# Side-chain replacements in a minibinder for LiaR

The target is the transcriptional regulatory protein LiaR from Micrococcales.

Target sequence: MIRVLLVDDDPLVRQLLSAVLAAAPDVDVVGTATDGDEVADAVAAHRPDVVLMDLQMRRVGGIAATAALQRRPDAPRVVALTSFGSDDAVRAALDAGVVGFVNKTADPEDVVKVLRDVAAGHGGLDPAAQRALIDGRGADRAGTDRQREAQVRLAALTAREREVVEWLPHGLSNPQIAERTYLSASTVKQHLSSAMRTLGVDSREALAVVVDRAGATARPD

Starting binder sequence: SKEVMEAVIRAAIKYVDIKNRIEKSLSELEEAVWDDDELYAEWEKLADETNAVFKEISNEFEELLQ

Predicted structure:
Amino acid sequence: MIRVLLVDDDPLVRQLLSAVLAAAPDVDVVGTATDGDEVADAVAAHRPDVVLMDLQMRRVGGIAATAALQRRPDAPRVVALTSFGSDDAVRAALDAGVVGFVNKTADPEDVVKVLRDVAAGHGGLDPAAQRALIDGRGADRAGTDRQREAQVRLAALTAREREVVEWLPHGLSNPQIAERTYLSASTVKQHLSSAMRTLGVDSREALAVVVDRAGATARPD
Amino acid sequence: SKEVMEAVIRAAIKYVDIKNRIEKSLSELEEAVWDDDELYAEWEKLADETNAVFKEISNEFEELLQ
Repeated sequence: MIRVLLVDDDPLVRQLLSAVLAAAPDVDVVGTATDGDEVADAVAAHRPDVVLMDLQMRRVGGIAATAALQRRPDAPRVVALTSFGSDDAVRAALDAGVVGFVNKTADPEDVVKVLRDVAAGHGGLDPAAQRALIDGRGADRAGTDRQREAQVRLAALTAREREVVEWLPHGLSNPQIAERTYLSASTVKQHLSSAMRTLGVDSREALAVVVDRAGATARPD
Repeated sequence: SKEVMEAVIRAAIKYVDIKNRIEKSLSELEEAVWDDDELYAEWEKLADETNAVFKEISNEFEELLQ
């Protein structure tokens, strides 16, 4: 019996996947969570074998939640629920400890197959995810120097700019950051644009990497 | 019934697929209009209207799946 914790902020997706998995006799959805900050408590309560983890959620994204789980000695295996993602998002998920990827709209048989493969100790990675893992291997050797450099770069930002950019590693959209910071989405965009100019980066993904490397990711509480 | 629930599940899968494809297109449009404040404001209105429609349809599927 494969014990699954289902984590997604969309109630339709949670209901749909629960219905899909109920048809598989060897799969049991033992619990659900609606955001990444609920995941650690839900894992402790339900002791799942596999977590199906949405990567983009309102308070805490799936990459951050996965990384937090992987610091524990008996962490469950994590399979990312994805619609689509950039190579950087796939690599970040793999670095955080994700072992498989499933499209939210995959054929029911494919979802169950990935869960069975992952529970048996195999990976459920597609070719793009495997390429991202290979490309990222050289970065680990310079991690301490990169953290210090990233911290220095973030010090150039204003307090308000830092408040906004610190949410980026969670994978939040501008409107979602706006809700967390009590700003309009346009104001969030202005702060992100200013921060990118100050740091000399050309994308929000590059900015998120700087924040993550600095260890400056916002806590939702 | 079982046949009806299976049909609802299949329709919900197709709806979620369509919703995800539209959300991806909205995200790509956001990136394209990022540097133009007037166009970005229009994008915000489009995204809000689109999300409101998705909320209505998603609620109907949630009721059917109960």

All structures and binding outcomes here are computed predictions, not experimental measurements.

## Step 1: V16L and S58D

Q: Binder V16, in helix 1, rests against target L12 and T105, while S58, in helix 2, also meets L12. Is the V16L and S58D variant predicted to bind better or worse than the starting sequence?

A: Better, so it becomes the parent sequence. Both new residues touch target L12, although position 16 loses T105 and D58 lies near the similarly charged target D10. The larger leucine may bury more nonpolar surface, but neither replacement is tested alone.

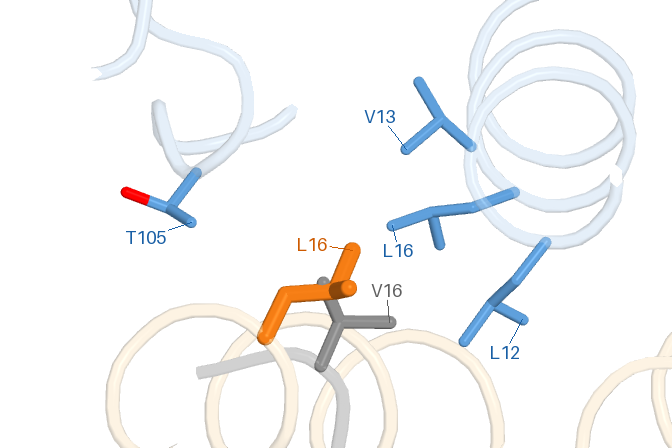
V16L beside target L12, V13, L16 and T105, with the old side chain gray, the new one orange and target residues blue. These views use one predicted model apiece and draw its polar contacts as dashes; the text counts only contacts that most of the models share.

## Step 2: N20Y

Q: Binder N20, in helix 1, only grazes target S83 and T105. Is modelled binding weaker or stronger with N20Y?

A: Stronger, and the replacement is kept. Y20 lies against target loop residues S83, K104 and T105. Its broad ring probably covers surface that the short asparagine can hardly reach.

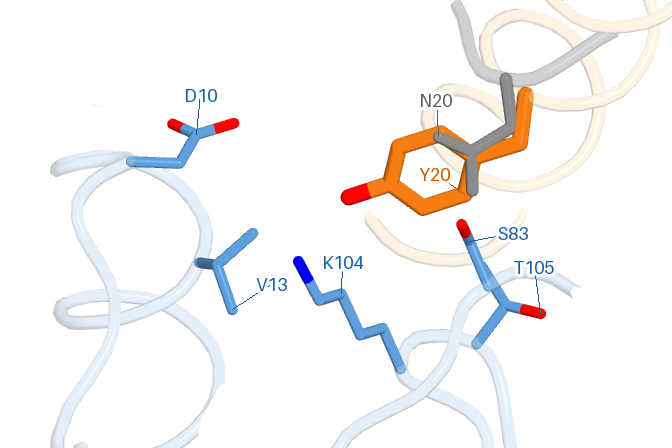
N20Y with target D10, V13, S83, K104 and T105.

## Step 3: D58L and E62D

Q: In binder helix 2, D58 touches target L12, and E62 meets P11, L12 and Q15; both sit near the target's acidic D10. Is D58L with E62D a predicted upgrade over the parent sequence?

A: No, it is a large downgrade, and the parent sequence stays. L58 adds target P11, but D62 retains only Q15, with a hydrogen bond, and binder L65 loses target L16. Shortening residue 62 may loosen this end of the interface, though D58L could also be responsible.

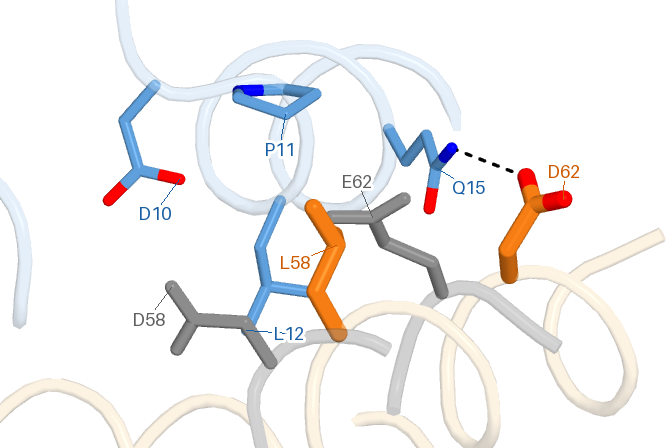
E62D and D58L near target D10, P11, L12 and Q15.

## Step 4: E56K and N59E

Q: Binder E56 and N59, in helix 2, have no lasting contact with the target. Is the computed effect of E56K with N59E on affinity enhancing, neutral or detrimental?

A: Neutral, and the pair is set aside. Neither new side chain engages the target, which probably explains why the altered charges matter little.

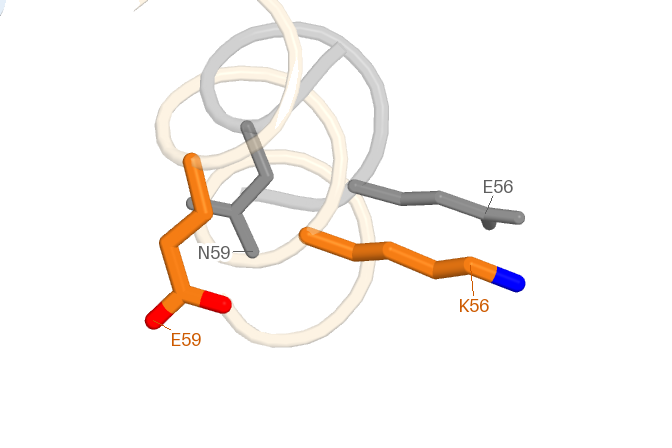
E56K and N59E, with no target residue near enough to draw.

## Step 5: Y20R

Q: Binder Y20 covers target S83, K104 and T105. Is predicted binding preserved in the Y20R variant?

A: No, it is reduced, so tyrosine stays. Arginine holds only target S83. A flexible, positive chain seems a poor substitute for a flat ring beside target K104.

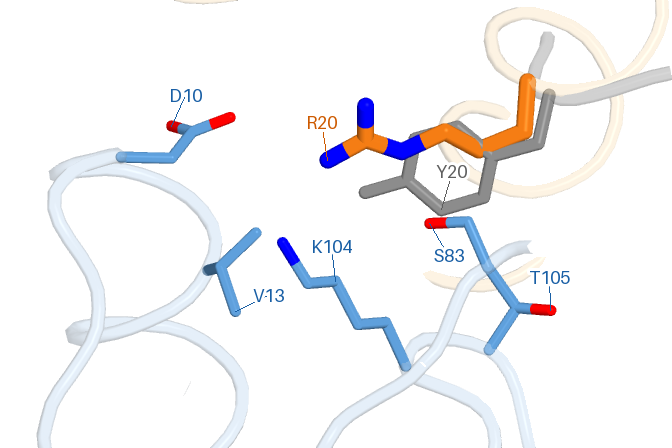
Y20R with target D10, V13, S83, K104 and T105.

## Step 6: Y15K

Q: Binder Y15, in helix 1, leans on target L12. How would you describe the expected impact of Y15K on binding?

A: Strongly negative, most likely, and it is dropped. The variant cannot be placed reliably on the target, so its contacts are unknown. Lysine plausibly removes nonpolar cover from target L12 while bringing a charge close to it.

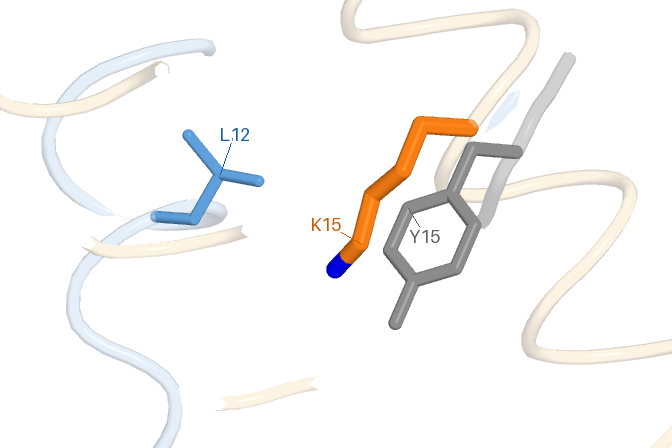
Y15K beside target L12.

## Step 7: L16F

Q: Binder L16 sits against target L12. Would the L16F variant be predicted to bind better or worse than the parent sequence?

A: Far worse, so leucine remains. No dependable bound arrangement emerges. Since valine and leucine are both accommodated here, the rigid phenyl ring may be too bulky for the space.

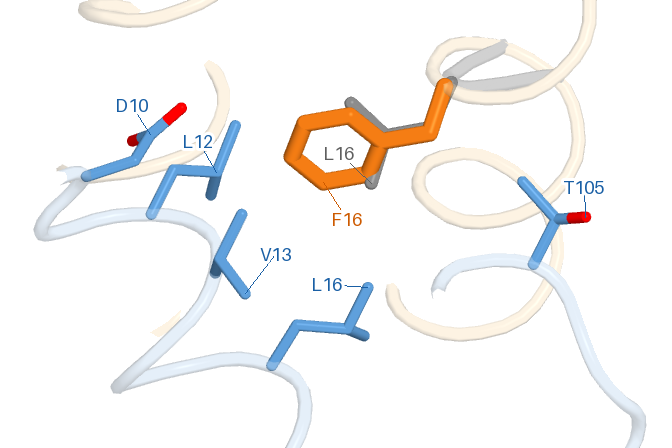
Binder L16F among target D10, L12, V13, L16 and T105.

## Step 8: E31F and E62K

Q: Binder E31, in helix 1, lies near the negative target E205. Binder E62 similarly neighbours target D10 while touching P11, L12 and Q15. Is modelled binding weaker or stronger with E31F and E62K?

A: Neither, and the parent sequence stands. F31 meets target D202, while K62 keeps P11, L12 and Q15 and adds a backbone hydrogen bond to Q15. Removing the like-charge pairings looks helpful, so the contacts do not explain the lack of gain.

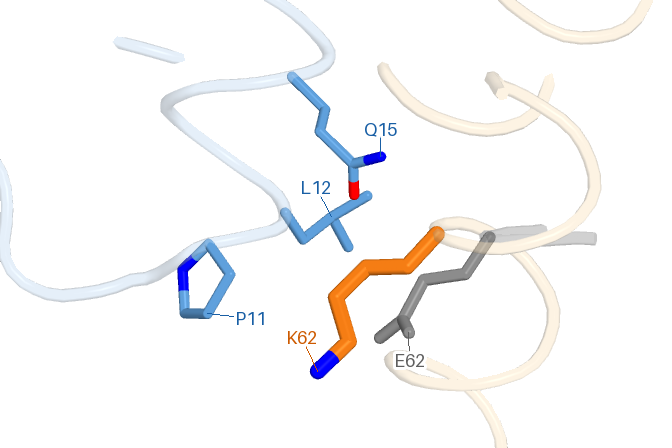
E62K against target P11, L12 and Q15.

## Step 9: Y15F

Q: Y15F removes the hydroxyl from the binder tyrosine beside target L12. Is it a predicted upgrade for binding?

A: No, it is a downgrade and is not kept. F15 still touches target L12, so the contacts offer no clear cause. With lysine also faring poorly, both the ring and its hydroxyl appear to matter.

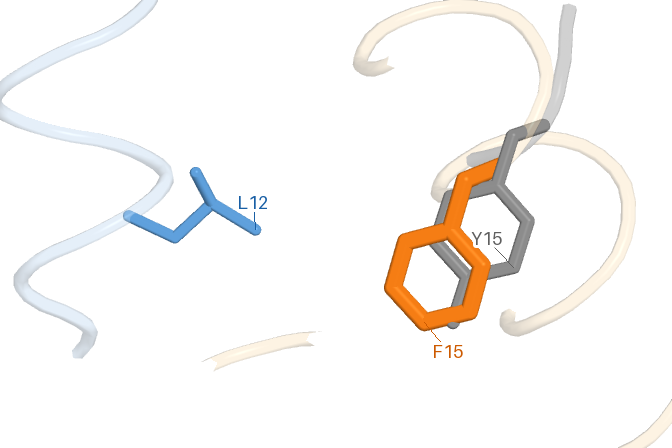
Y15F beside target L12.

## Step 10: K19R and E62I

Q: Binder K19, in helix 1, forms a salt bridge with target D10. Binder E62 sits near that same acid, against target P11, L12 and Q15. Is the computed effect of K19R with E62I on affinity enhancing, neutral or detrimental?

A: Enhancing, and both join the parent sequence. R19 preserves the salt bridge, and I62 keeps the packing without the negative charge. Nearby, binder L16 shifts from target L12 to V13 and T105, and binder F61 loses L12. Less repulsion, better nonpolar burial or arginine's longer reach could contribute; the two replacements cannot be separated.

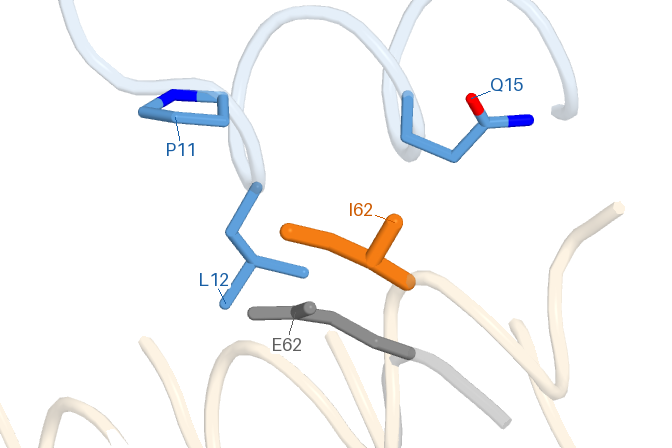
E62I against target P11, L12 and Q15.

## Step 11: D35Q and L65Y

Q: Binder D35, in the loop, just brushes target K189. Binder L65, in helix 2, contacts target Q15 and L16, with a backbone hydrogen bond to Q15. Is predicted binding preserved with D35Q and L65Y?

A: No, it is greatly reduced, and both are discarded. Q35 only skims target K189 and R197. Y65 still touches target Q15 but loses L16 and the hydrogen bond, and binder I9 leaves target A19. The larger ring may pry this region apart, though losing the acid near target K189 could also cost something.

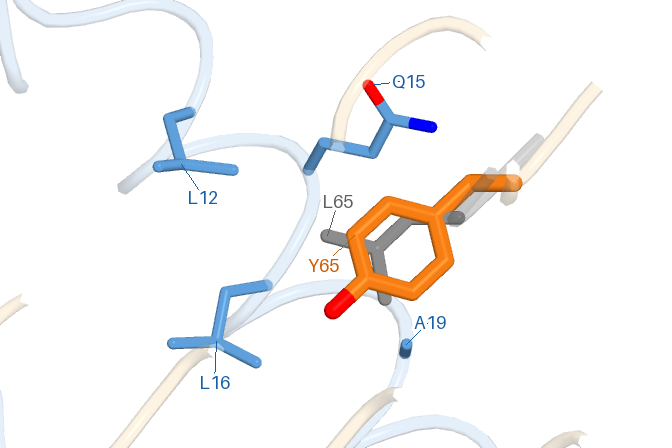
L65Y near target L12, Q15, L16 and A19.

## Step 12: D58H and L65H

Q: Binder D58 touches target L12 near D10, while binder L65 rests on target Q15 and L16. How would you describe the expected impact of D58H with L65H on binding?

A: Strongly negative, most likely, so neither is kept. H58 gains a hydrogen bond to target D10, but H65 loses target L16, and binder I9 and I13 lose target A19 and P108, respectively. The resemblance to step 11 suggests a need for leucine at 65, although neither step isolates it.

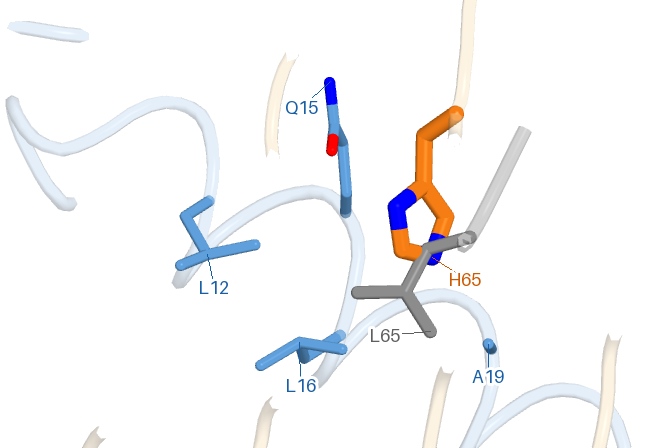
L65H near target L12, Q15, L16 and A19.

## Step 13: D17K

Q: Binder D17, in helix 1, contacts target T105. Would the D17K variant be predicted to bind better or worse than the parent sequence?

A: Neither; it is about the same, and D17 stays. Lysine also reaches target T105, suggesting that this contact with an uncharged residue tolerates either charge.

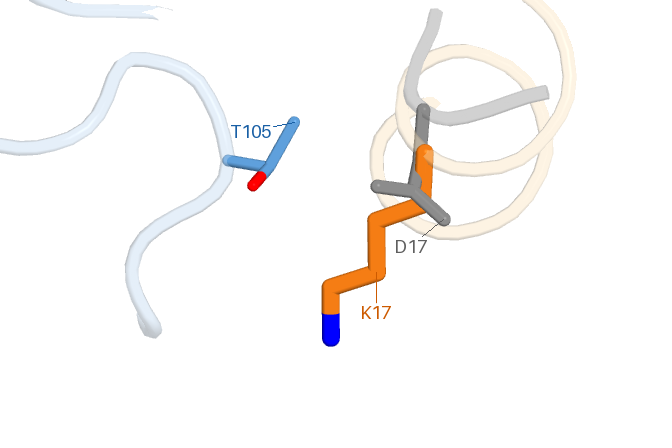
D17K beside target T105.

## Step 14: Y40W

Q: Binder Y40, in helix 2, hydrogen-bonds to target N174 and lies along K189. Is modelled binding weaker or stronger with Y40W?

A: Neither, and tyrosine is retained. W40 makes no persistent target contact, so the tyrosine's interactions probably contribute little overall.

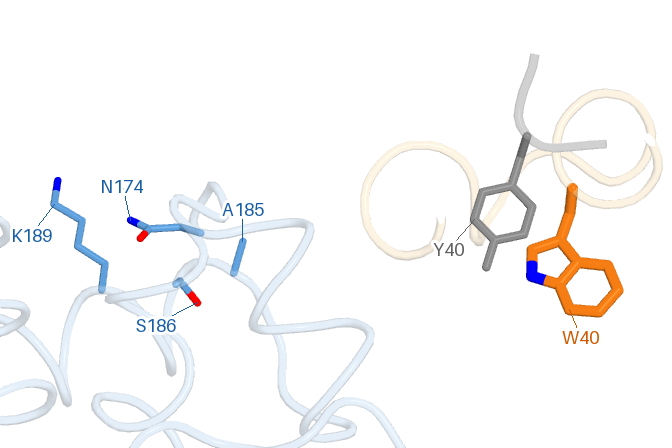
Y40W near target N174, A185, S186 and K189.

## Step 15: R10K and V33Y

Q: In binder helix 1, R10 forms a salt bridge with target E109, while V33 has no regular target partner. Is R10K with V33Y a predicted upgrade for binding?

A: No, it is a sideways move and is not carried forward. Neither new residue holds a target contact. The lost salt bridge may be worth little, as is common when water competes for the charges.

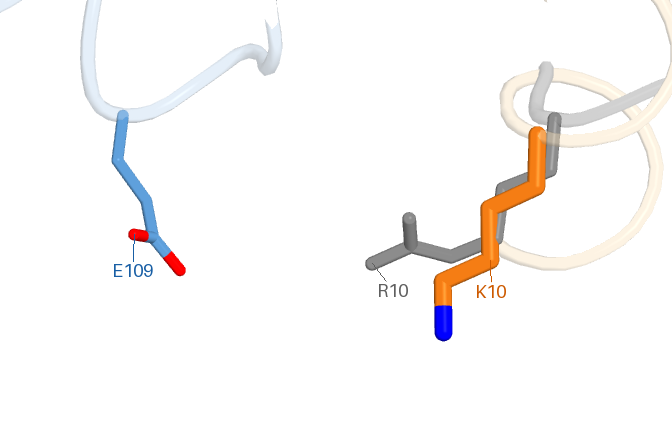
R10K beside target E109.

## The resulting design

The best design overall comes from step 10 and carries V16L, K19R, N20Y, S58D and E62I. It is predicted to bind far better than the start, with a confidently modelled interface.

Final binder sequence: SKEVMEAVIRAAIKYLDIRYRIEKSLSELEEAVWDDDELYAEWEKLADETNAVFKEIDNEFIELLQ

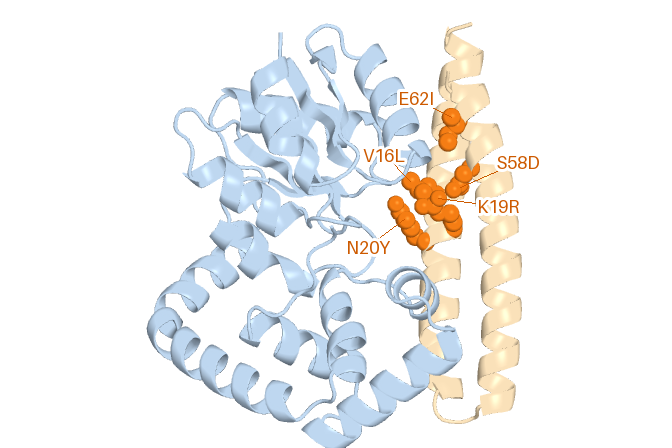
The whole final complex, with the target pale blue, the binder pale orange and side chains that differ from the start as orange spheres.

## What LiaR wants from a binder

In binder helix 1, the predictions favor tyrosine at 15 against target L12, a medium aliphatic residue at 16, a positive charge at 19 facing target D10, and tyrosine at 20 across target S83, K104 and T105. In helix 2, they favor isoleucine at 62 and leucine at 65 along the target helix bearing P11, L12, Q15 and L16, although that evidence comes from paired replacements.

Binder I9 and I13 extend the nonpolar surface, and W34 meets a separate target patch at K189, L192, S193 and M196, but none of these is varied. The replacements tried at binder positions 10, 17, 33, 40, 56 and 59 make little predicted difference.

The predictions argue against lysine or phenylalanine at binder position 15, phenylalanine at 16, and asparagine or arginine at 20. More tentatively, they disfavor a short acid at 62 and aromatic rings at 65.